Q: What is the target, and where does the binder meet it?

A: It is an XRE family transcriptional regulator from Thiolapillus brandeum, or possibly one domain of it. The binder, a nanobody, is modelled against a patch of helices and adjoining loops with both charged and nonpolar residues.

Q: Here is the target sequence: MHMKQENQQLNIPNKVKQLRKSRGITQVDMAGLLGVTQSKISRLERGVIPITVDELAAIADVLDVPVYTLFQFDQAA

And here is the starting nanobody: QVQLQQSGGGLVQAGGSLRLSCAASGRTSSIKSLGWFRQAPGKEREFVGGIVLNLDYITYADSVRGRFTISRDDAKATVYLQMNSLKPEDTAVYYCATSSRSYLSRLPESYPIWGQGTQVTVSS

The two are predicted to dock like this:
Amino acid sequence: MHMKQENQQLNIPNKVKQLRKSRGITQVDMAGLLGVTQSKISRLERGVIPITVDELAAIADVLDVPVYTLFQFDQAA
Amino acid sequence: QVQLQQSGGGLVQAGGSLRLSCAASGRTSSIKSLGWFRQAPGKEREFVGGIVLNLDYITYADSVRGRFTISRDDAKATVYLQMNSLKPEDTAVYYCATSSRSYLSRLPESYPIWGQGTQVTVSS
Repeated sequence: MHMKQENQQLNIPNKVKQLRKSRGITQVDMAGLLGVTQSKISRLERGVIPITVDELAAIADVLDVPVYTLFQFDQAA
Repeated sequence: QVQLQQSGGGLVQAGGSLRLSCAASGRTSSIKSLGWFRQAPGKEREFVGGIVLNLDYITYADSVRGRFTISRDDAKATVYLQMNSLKPEDTAVYYCATSSRSYLSRLPESYPIWGQGTQVTVSS
């Protein structure tokens, strides 16, 4: 099975969503910790708006992961 | 090590109030978040509310929002759960749980350290 190049593209919004859910953090609580609205978190996770580098760093801090973790693909090995 | 000692439970009539305490001892400076959970007979543990201590961020489950309040006394290393307007469906064993993680989790499995539990019974 060949990993397609598009499957190796970054899907940061989905990675953020998956990490947040796995840690049991609700969108409301993540928004509260970041000082933004829950609606903004929903739009970020759906990929409807861009995530700035500063925002990504703050998200990584809330999720308690190194920022590079958000650049990892979800693909099977 | 961190140990948690709970107190303040009991029997109360519907509409009444109770305050639960969760007192920490040991390396309490390592505690970054605390969650309150409850377990009714035959049910899974459910999140009630929690606090991220260094950010003073507090949140609640929808079922208790507006009736329950979390507060703290840092000098006593104690977190409180003030429960007002109690209903029979609030009857459960209440637990506090802590983590050294800087995020607030609503999942019981995210917490390595648990208090012993306090029974709260609300009669109609």

How should I read the results?

A: Every structure and outcome reflects a computed picture of the interface, not an experimental measurement. Each round is compared with the working design, the best so far. Residues are numbered sequentially along each chain, without an antibody numbering scheme.

Q: The first substitution is S105T, in the binder's CDR3 loop. Ser105 hydrogen-bonds to the backbone of target Arg23. What happens?

A: The variant ranks worse. Threonine keeps the bond and adds contact with target Gly24, so its extra methyl may fit awkwardly this close to the target's backbone.

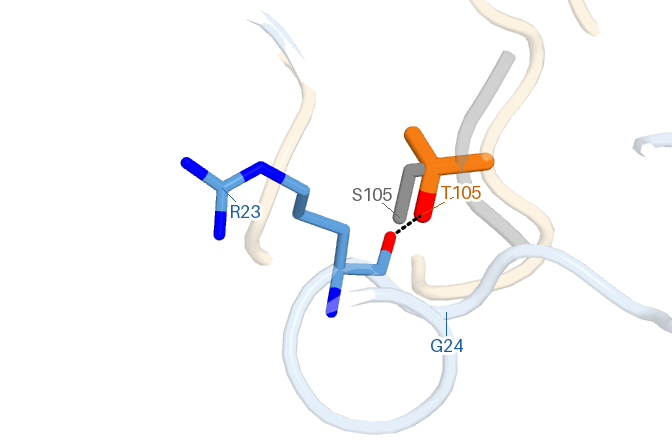
S105T beside target Arg23 and Gly24, with the old side chain gray, the new one orange and target residues blue. Throughout, dashed lines are the polar contacts of just the one model drawn; the text counts only contacts that most of the models share.

Q: What about R106G? Binder Arg106 has a backbone-to-backbone hydrogen bond with target Gly24, rests against Thr26 and forms a salt bridge with Asp29.

A: Predicted affinity falls sharply, and no reliable binding arrangement emerges. Glycine cannot supply the charge pairing and probably loosens the loop too.

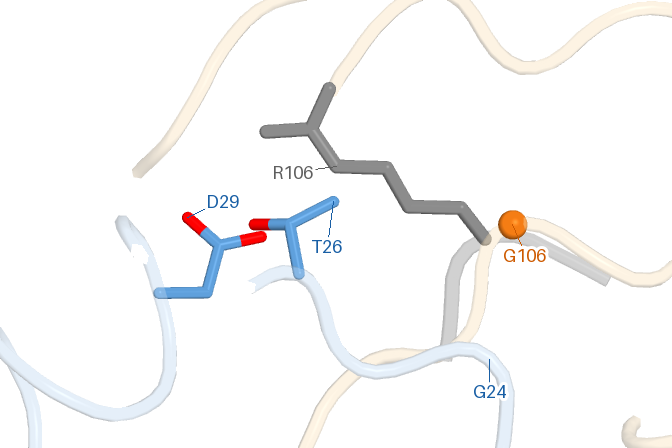
R106G laid onto the earlier pose, with target Gly24, Thr26 and Asp29.

Q: Binder Leu104 only grazes target Gly24, Ile25 and Asp29. How does L104G fare?

A: It ranks far worse, with the binder's placement uncertain. Such light contacts do not explain the loss, though leucine may help hold CDR3 in shape.

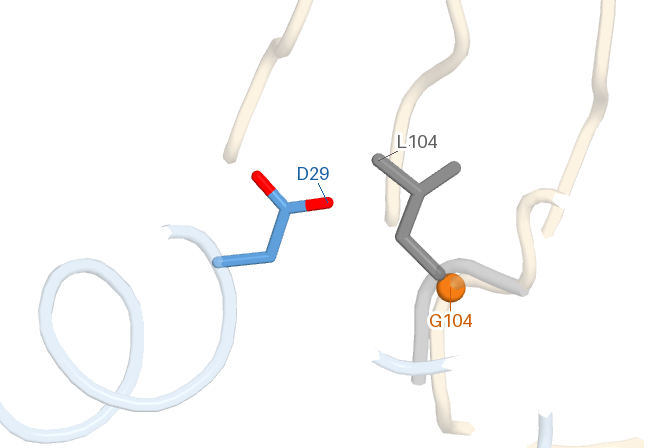
L104G near target Asp29.

Q: And L104T with S110N? Leu104 has those same light contacts, and binder Ser110 just brushes target Arg23.

A: The predicted effect is negative, and the complex cannot be modelled with confidence. A change in loop shape is possible, but neither substitution can be singled out.

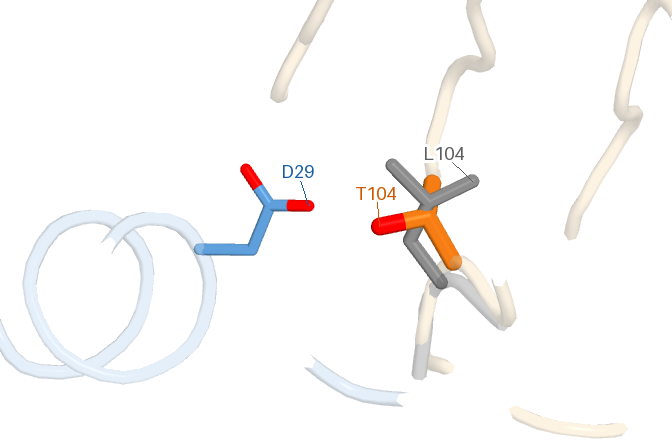
L104T near target Asp29.

Q: Next, Y57I comes with S105N. Tyr57, in the binder's CDR2, hydrogen-bonds to target Asp29 and lies against Asp29, Gly32 and Leu33, while Ser105 bonds to the Arg23 backbone.

A: The pair is predicted to be very harmful, leaving no dependable pose. Isoleucine lacks tyrosine's ring and hydroxyl, and asparagine is bulkier than serine, so either could be responsible.

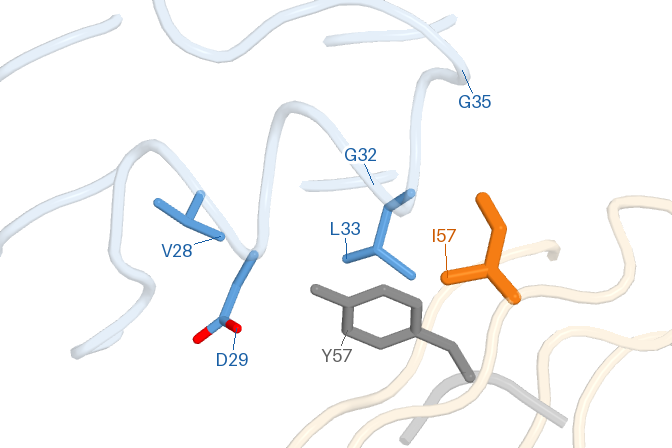
Y57I with target Val28, Asp29, Gly32, Leu33 and Gly35.

Q: Also in CDR2, Leu55 makes only glancing contact with target Leu33. What does L55R do?

A: It is expected to enhance affinity and enters the working design. Arg55 lies against target Leu33, Asp61 and Val62, forming a salt bridge with Asp61 and a hydrogen bond to its backbone. The long side chain seems to cross nonpolar surface and bring a positive charge to the acid.

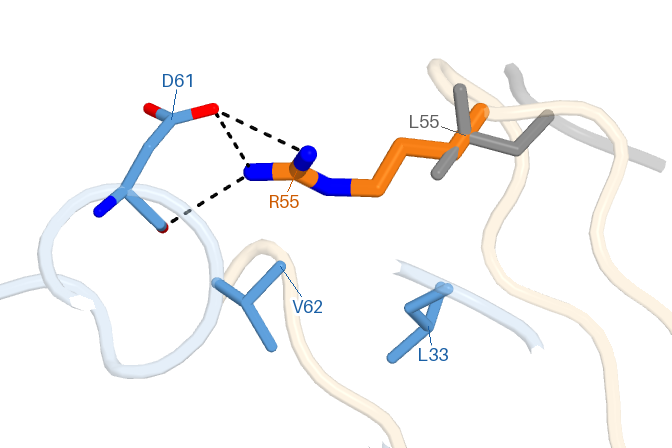
L55R with target Leu33, Asp61 and Val62.

Q: Binder Tyr103 sits against target Arg23, Ile25 and Asp64. How does Y103R compare?

A: It ranks far worse, without a trustworthy pose. Arginine might pair with Asp64, but it gives up the aromatic surface and could be repelled by Arg23.

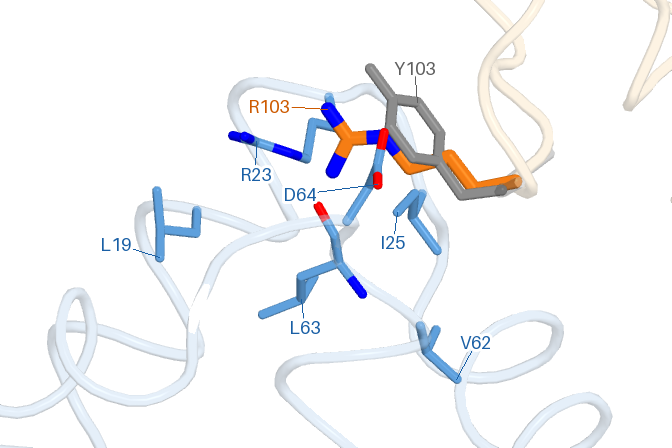
Y103R laid onto the earlier pose, with target residues including Arg23, Ile25 and Asp64.

Q: What about R55N, replacing the arginine that bonds to target Asp61 and touches Leu33 and Val62?

A: Predicted affinity falls steeply. The binder adopts a different pose, with Asn55 hydrogen-bonded to the backbone of target Gly32. A short, neutral side chain apparently cannot maintain the link to Asp61.

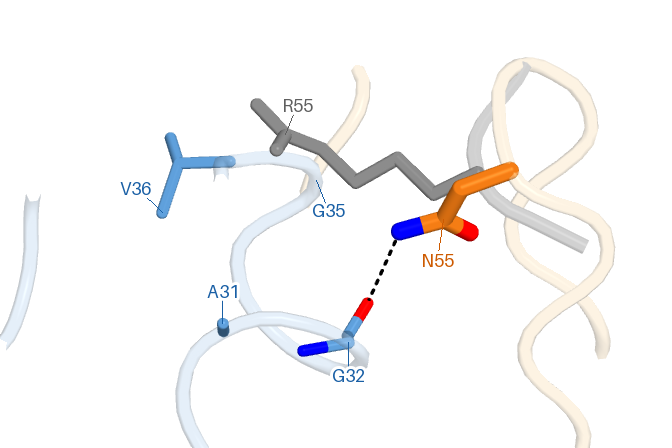
R55N with the old binder laid onto the new pose, beside target Ala31, Gly32, Gly35 and Val36.

Q: The next round combines V52F and L104M. Binder Val52 rests on target Leu33, and Leu104 skims Gly24, Ile25 and Asp29.

A: The predicted effect is positive, and both are carried forward. Phe52 only brushes Leu33, while Met104 keeps the light contacts and adds one with Leu33. Binder Ser102 now meets target Asp64, but binder Arg101 loses its salt bridge to Asp64, and Arg55 its hydrogen bond to the Asp61 backbone. These contacts do not clearly explain the gain, and neither substitution can take sole credit.

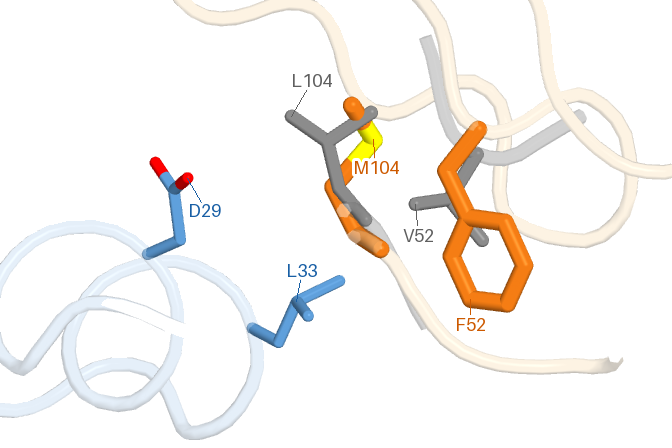
V52F and L104M with target Asp29 and Leu33.

Q: With Ser102 now against target Asp64, what does S102R do?

A: Predicted affinity rises, so Arg102 joins the working design. It also touches Asp64. A positive charge near that acid plausibly helps, although no salt bridge appears.

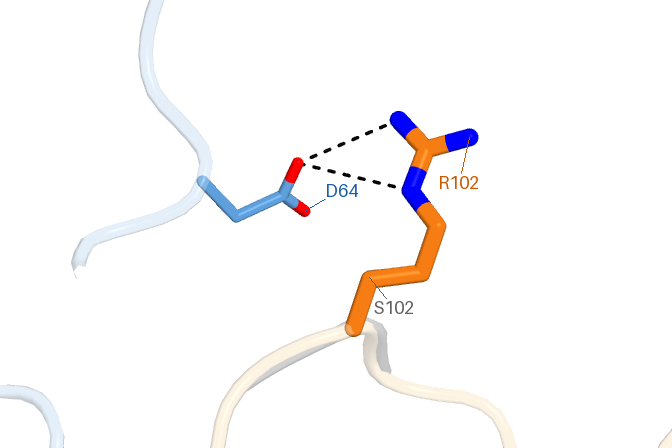
S102R beside target Asp64.

Q: And R102K, at that same contact with Asp64?

A: It is predicted to be harmless, ranking about the same, and Arg102 stays. Lysine keeps the contact, suggesting that either long, positive side chain suits this spot.

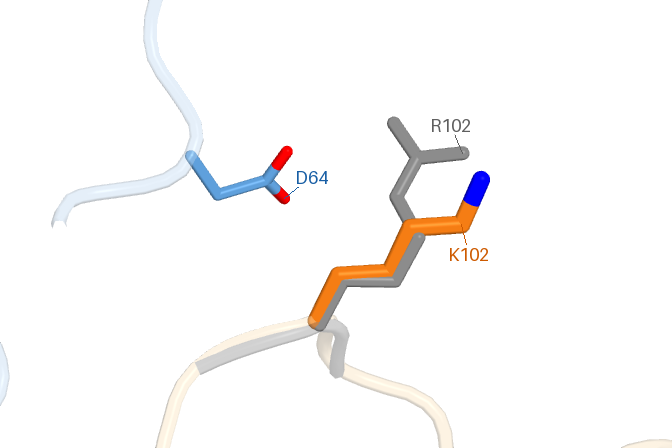
R102K beside target Asp64.

Q: How does S105G fare, at the serine bonded to the backbone of target Arg23?

A: It is expected to reduce affinity greatly. Gly105 loses the bond and only skims Arg23, Gly24 and Ile25, although binder Phe52 settles against target Leu33. Together with the threonine result, this suggests the position needs a hydroxyl on a very small side chain.

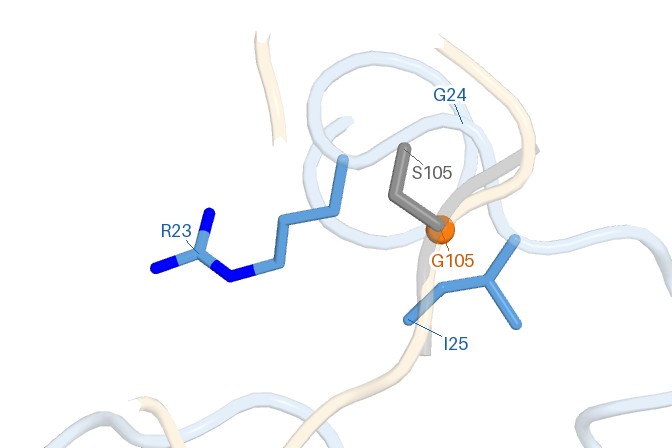
S105G with target Arg23, Gly24 and Ile25.

Q: What about Y57L? Tyr57 bonds to target Asp29 and also covers Gly32 and Leu33.

A: It ranks far worse. Leu57 keeps Gly32 and Leu33 but loses Asp29. Elsewhere, the salt bridge to target Asp61 passes from binder Arg55 to Arg102, Arg55 bonds to the Gly32 backbone, and Phe52 meets Leu33. Nonpolar contact alone seems insufficient at position 57.

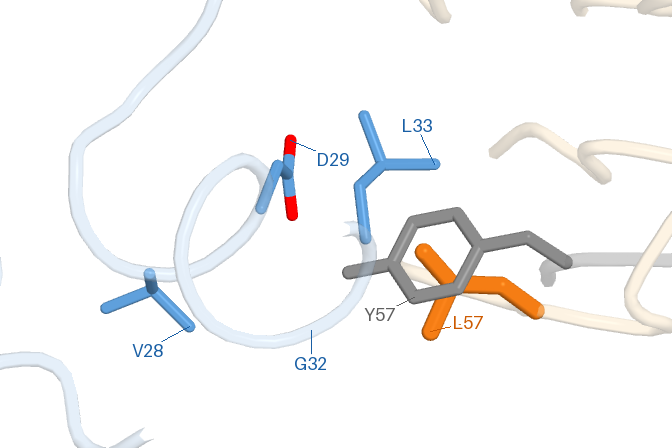
Y57L with target Val28, Asp29, Gly32 and Leu33.

Q: Binder Thr59 both hydrogen-bonds to target Asp29 and nestles against it. What follows from T59N?

A: The predicted effect is strongly negative. Asn59 retains a hydrogen bond but loses the close fit, so threonine's branched shape probably matters.

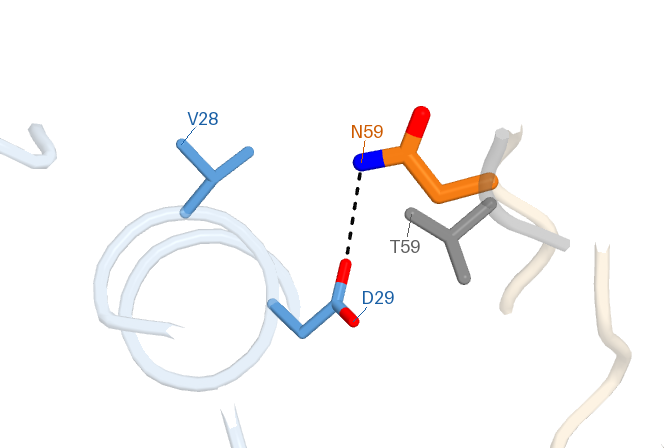
T59N with target Val28 and Asp29.

Q: And Y57L with T59S, replacing two residues that each bond to and lie against target Asp29?

A: Predicted affinity again falls a long way. Leu57 touches only Gly32 and Leu33, and Ser59 keeps the bond without the snug contact. Binder Arg101 and Arg102 gain salt bridges to Asp64 and Asp61 respectively, and Phe52 meets Leu33, while Arg55 loses its bridge. Y57L alone already ranks far worse, so serine's share is unclear.

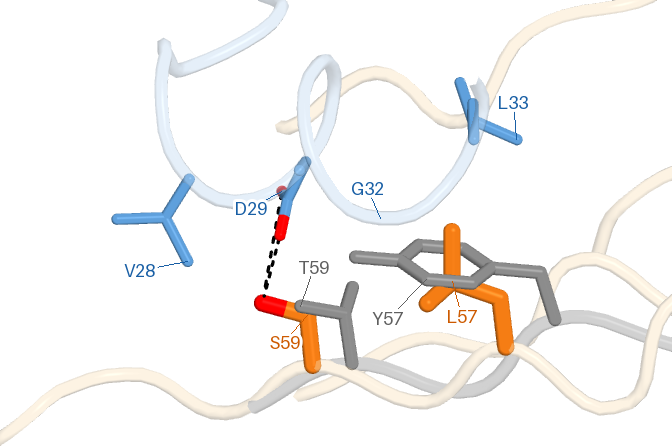
Y57L and T59S with target Val28, Asp29, Gly32 and Leu33.

Q: Y57K puts lysine where tyrosine meets target Asp29, Gly32 and Leu33. What is the result?

A: It is predicted to be very harmful, and the binding geometry is uncertain. A charge complementary to Asp29 apparently cannot replace the ring and hydroxyl.

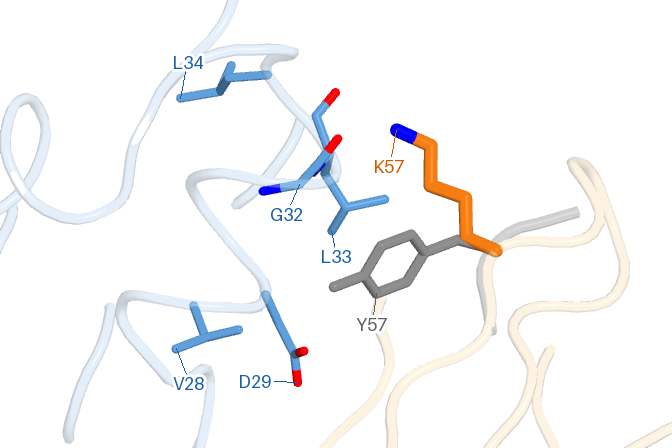
Y57K laid onto the earlier pose, with target residues including Asp29, Gly32 and Leu33.

Q: What about Y57W with L107I? Tyr57 has those same contacts, and binder Leu107 rests on target Gly24.

A: The pair ranks far worse. Trp57 keeps tyrosine's contacts, including a hydrogen bond, and Ile107 still meets Gly24, so the contacts offer no explanation. Either new shape might fit less well.

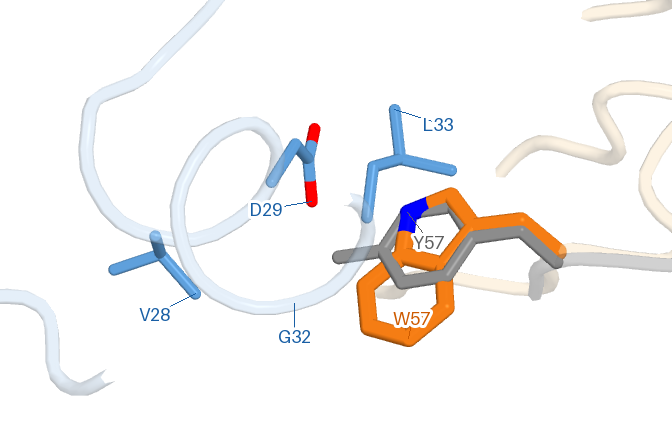
Y57W with target Val28, Asp29, Gly32 and Leu33.

Q: Which design is best overall?

A: The one carrying V52F, L55R, S102R and L104M. It ranks far better than the start, and its interface is predicted with confidence. Its sequence is: QVQLQQSGGGLVQAGGSLRLSCAASGRTSSIKSLGWFRQAPGKEREFVGGIFLNRDYITYADSVRGRFTISRDDAKATVYLQMNSLKPEDTAVYYCATSSRRYMSRLPESYPIWGQGTQVTVSS

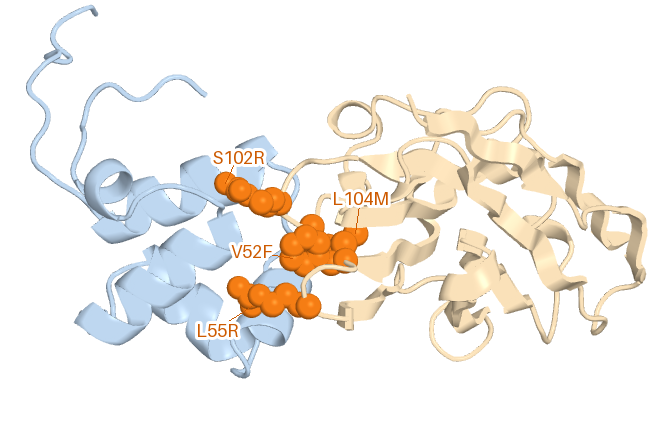
The whole final complex, with the target pale blue, the binder pale orange and side chains that differ from the start as orange spheres.

Q: What does this target want from a binder?

A: The predictions favor surrounding target Asp29 with the binder's Tyr57, Thr59 and Arg106: a ring with a hydroxyl, a compact branched hydrogen-bond donor and a long positive side chain. They also favor arginine at binder position 55, spanning target Leu33 to Asp61, and arginine or lysine at 102, beside target Asp64. Around target Arg23, Gly24 and Ile25, they favor aromatic Tyr103 and small, hydrogen-bonding Ser105, with Leu107 alongside and a sizeable nonpolar residue at 104.

They disfavor glycine at binder positions 104 to 106, trading either interface tyrosine for a positive charge, and asparagine at 55. Even substitutions that preserve a hydrogen bond, as at 59 and 105, can lower predicted affinity when the side chain's shape changes.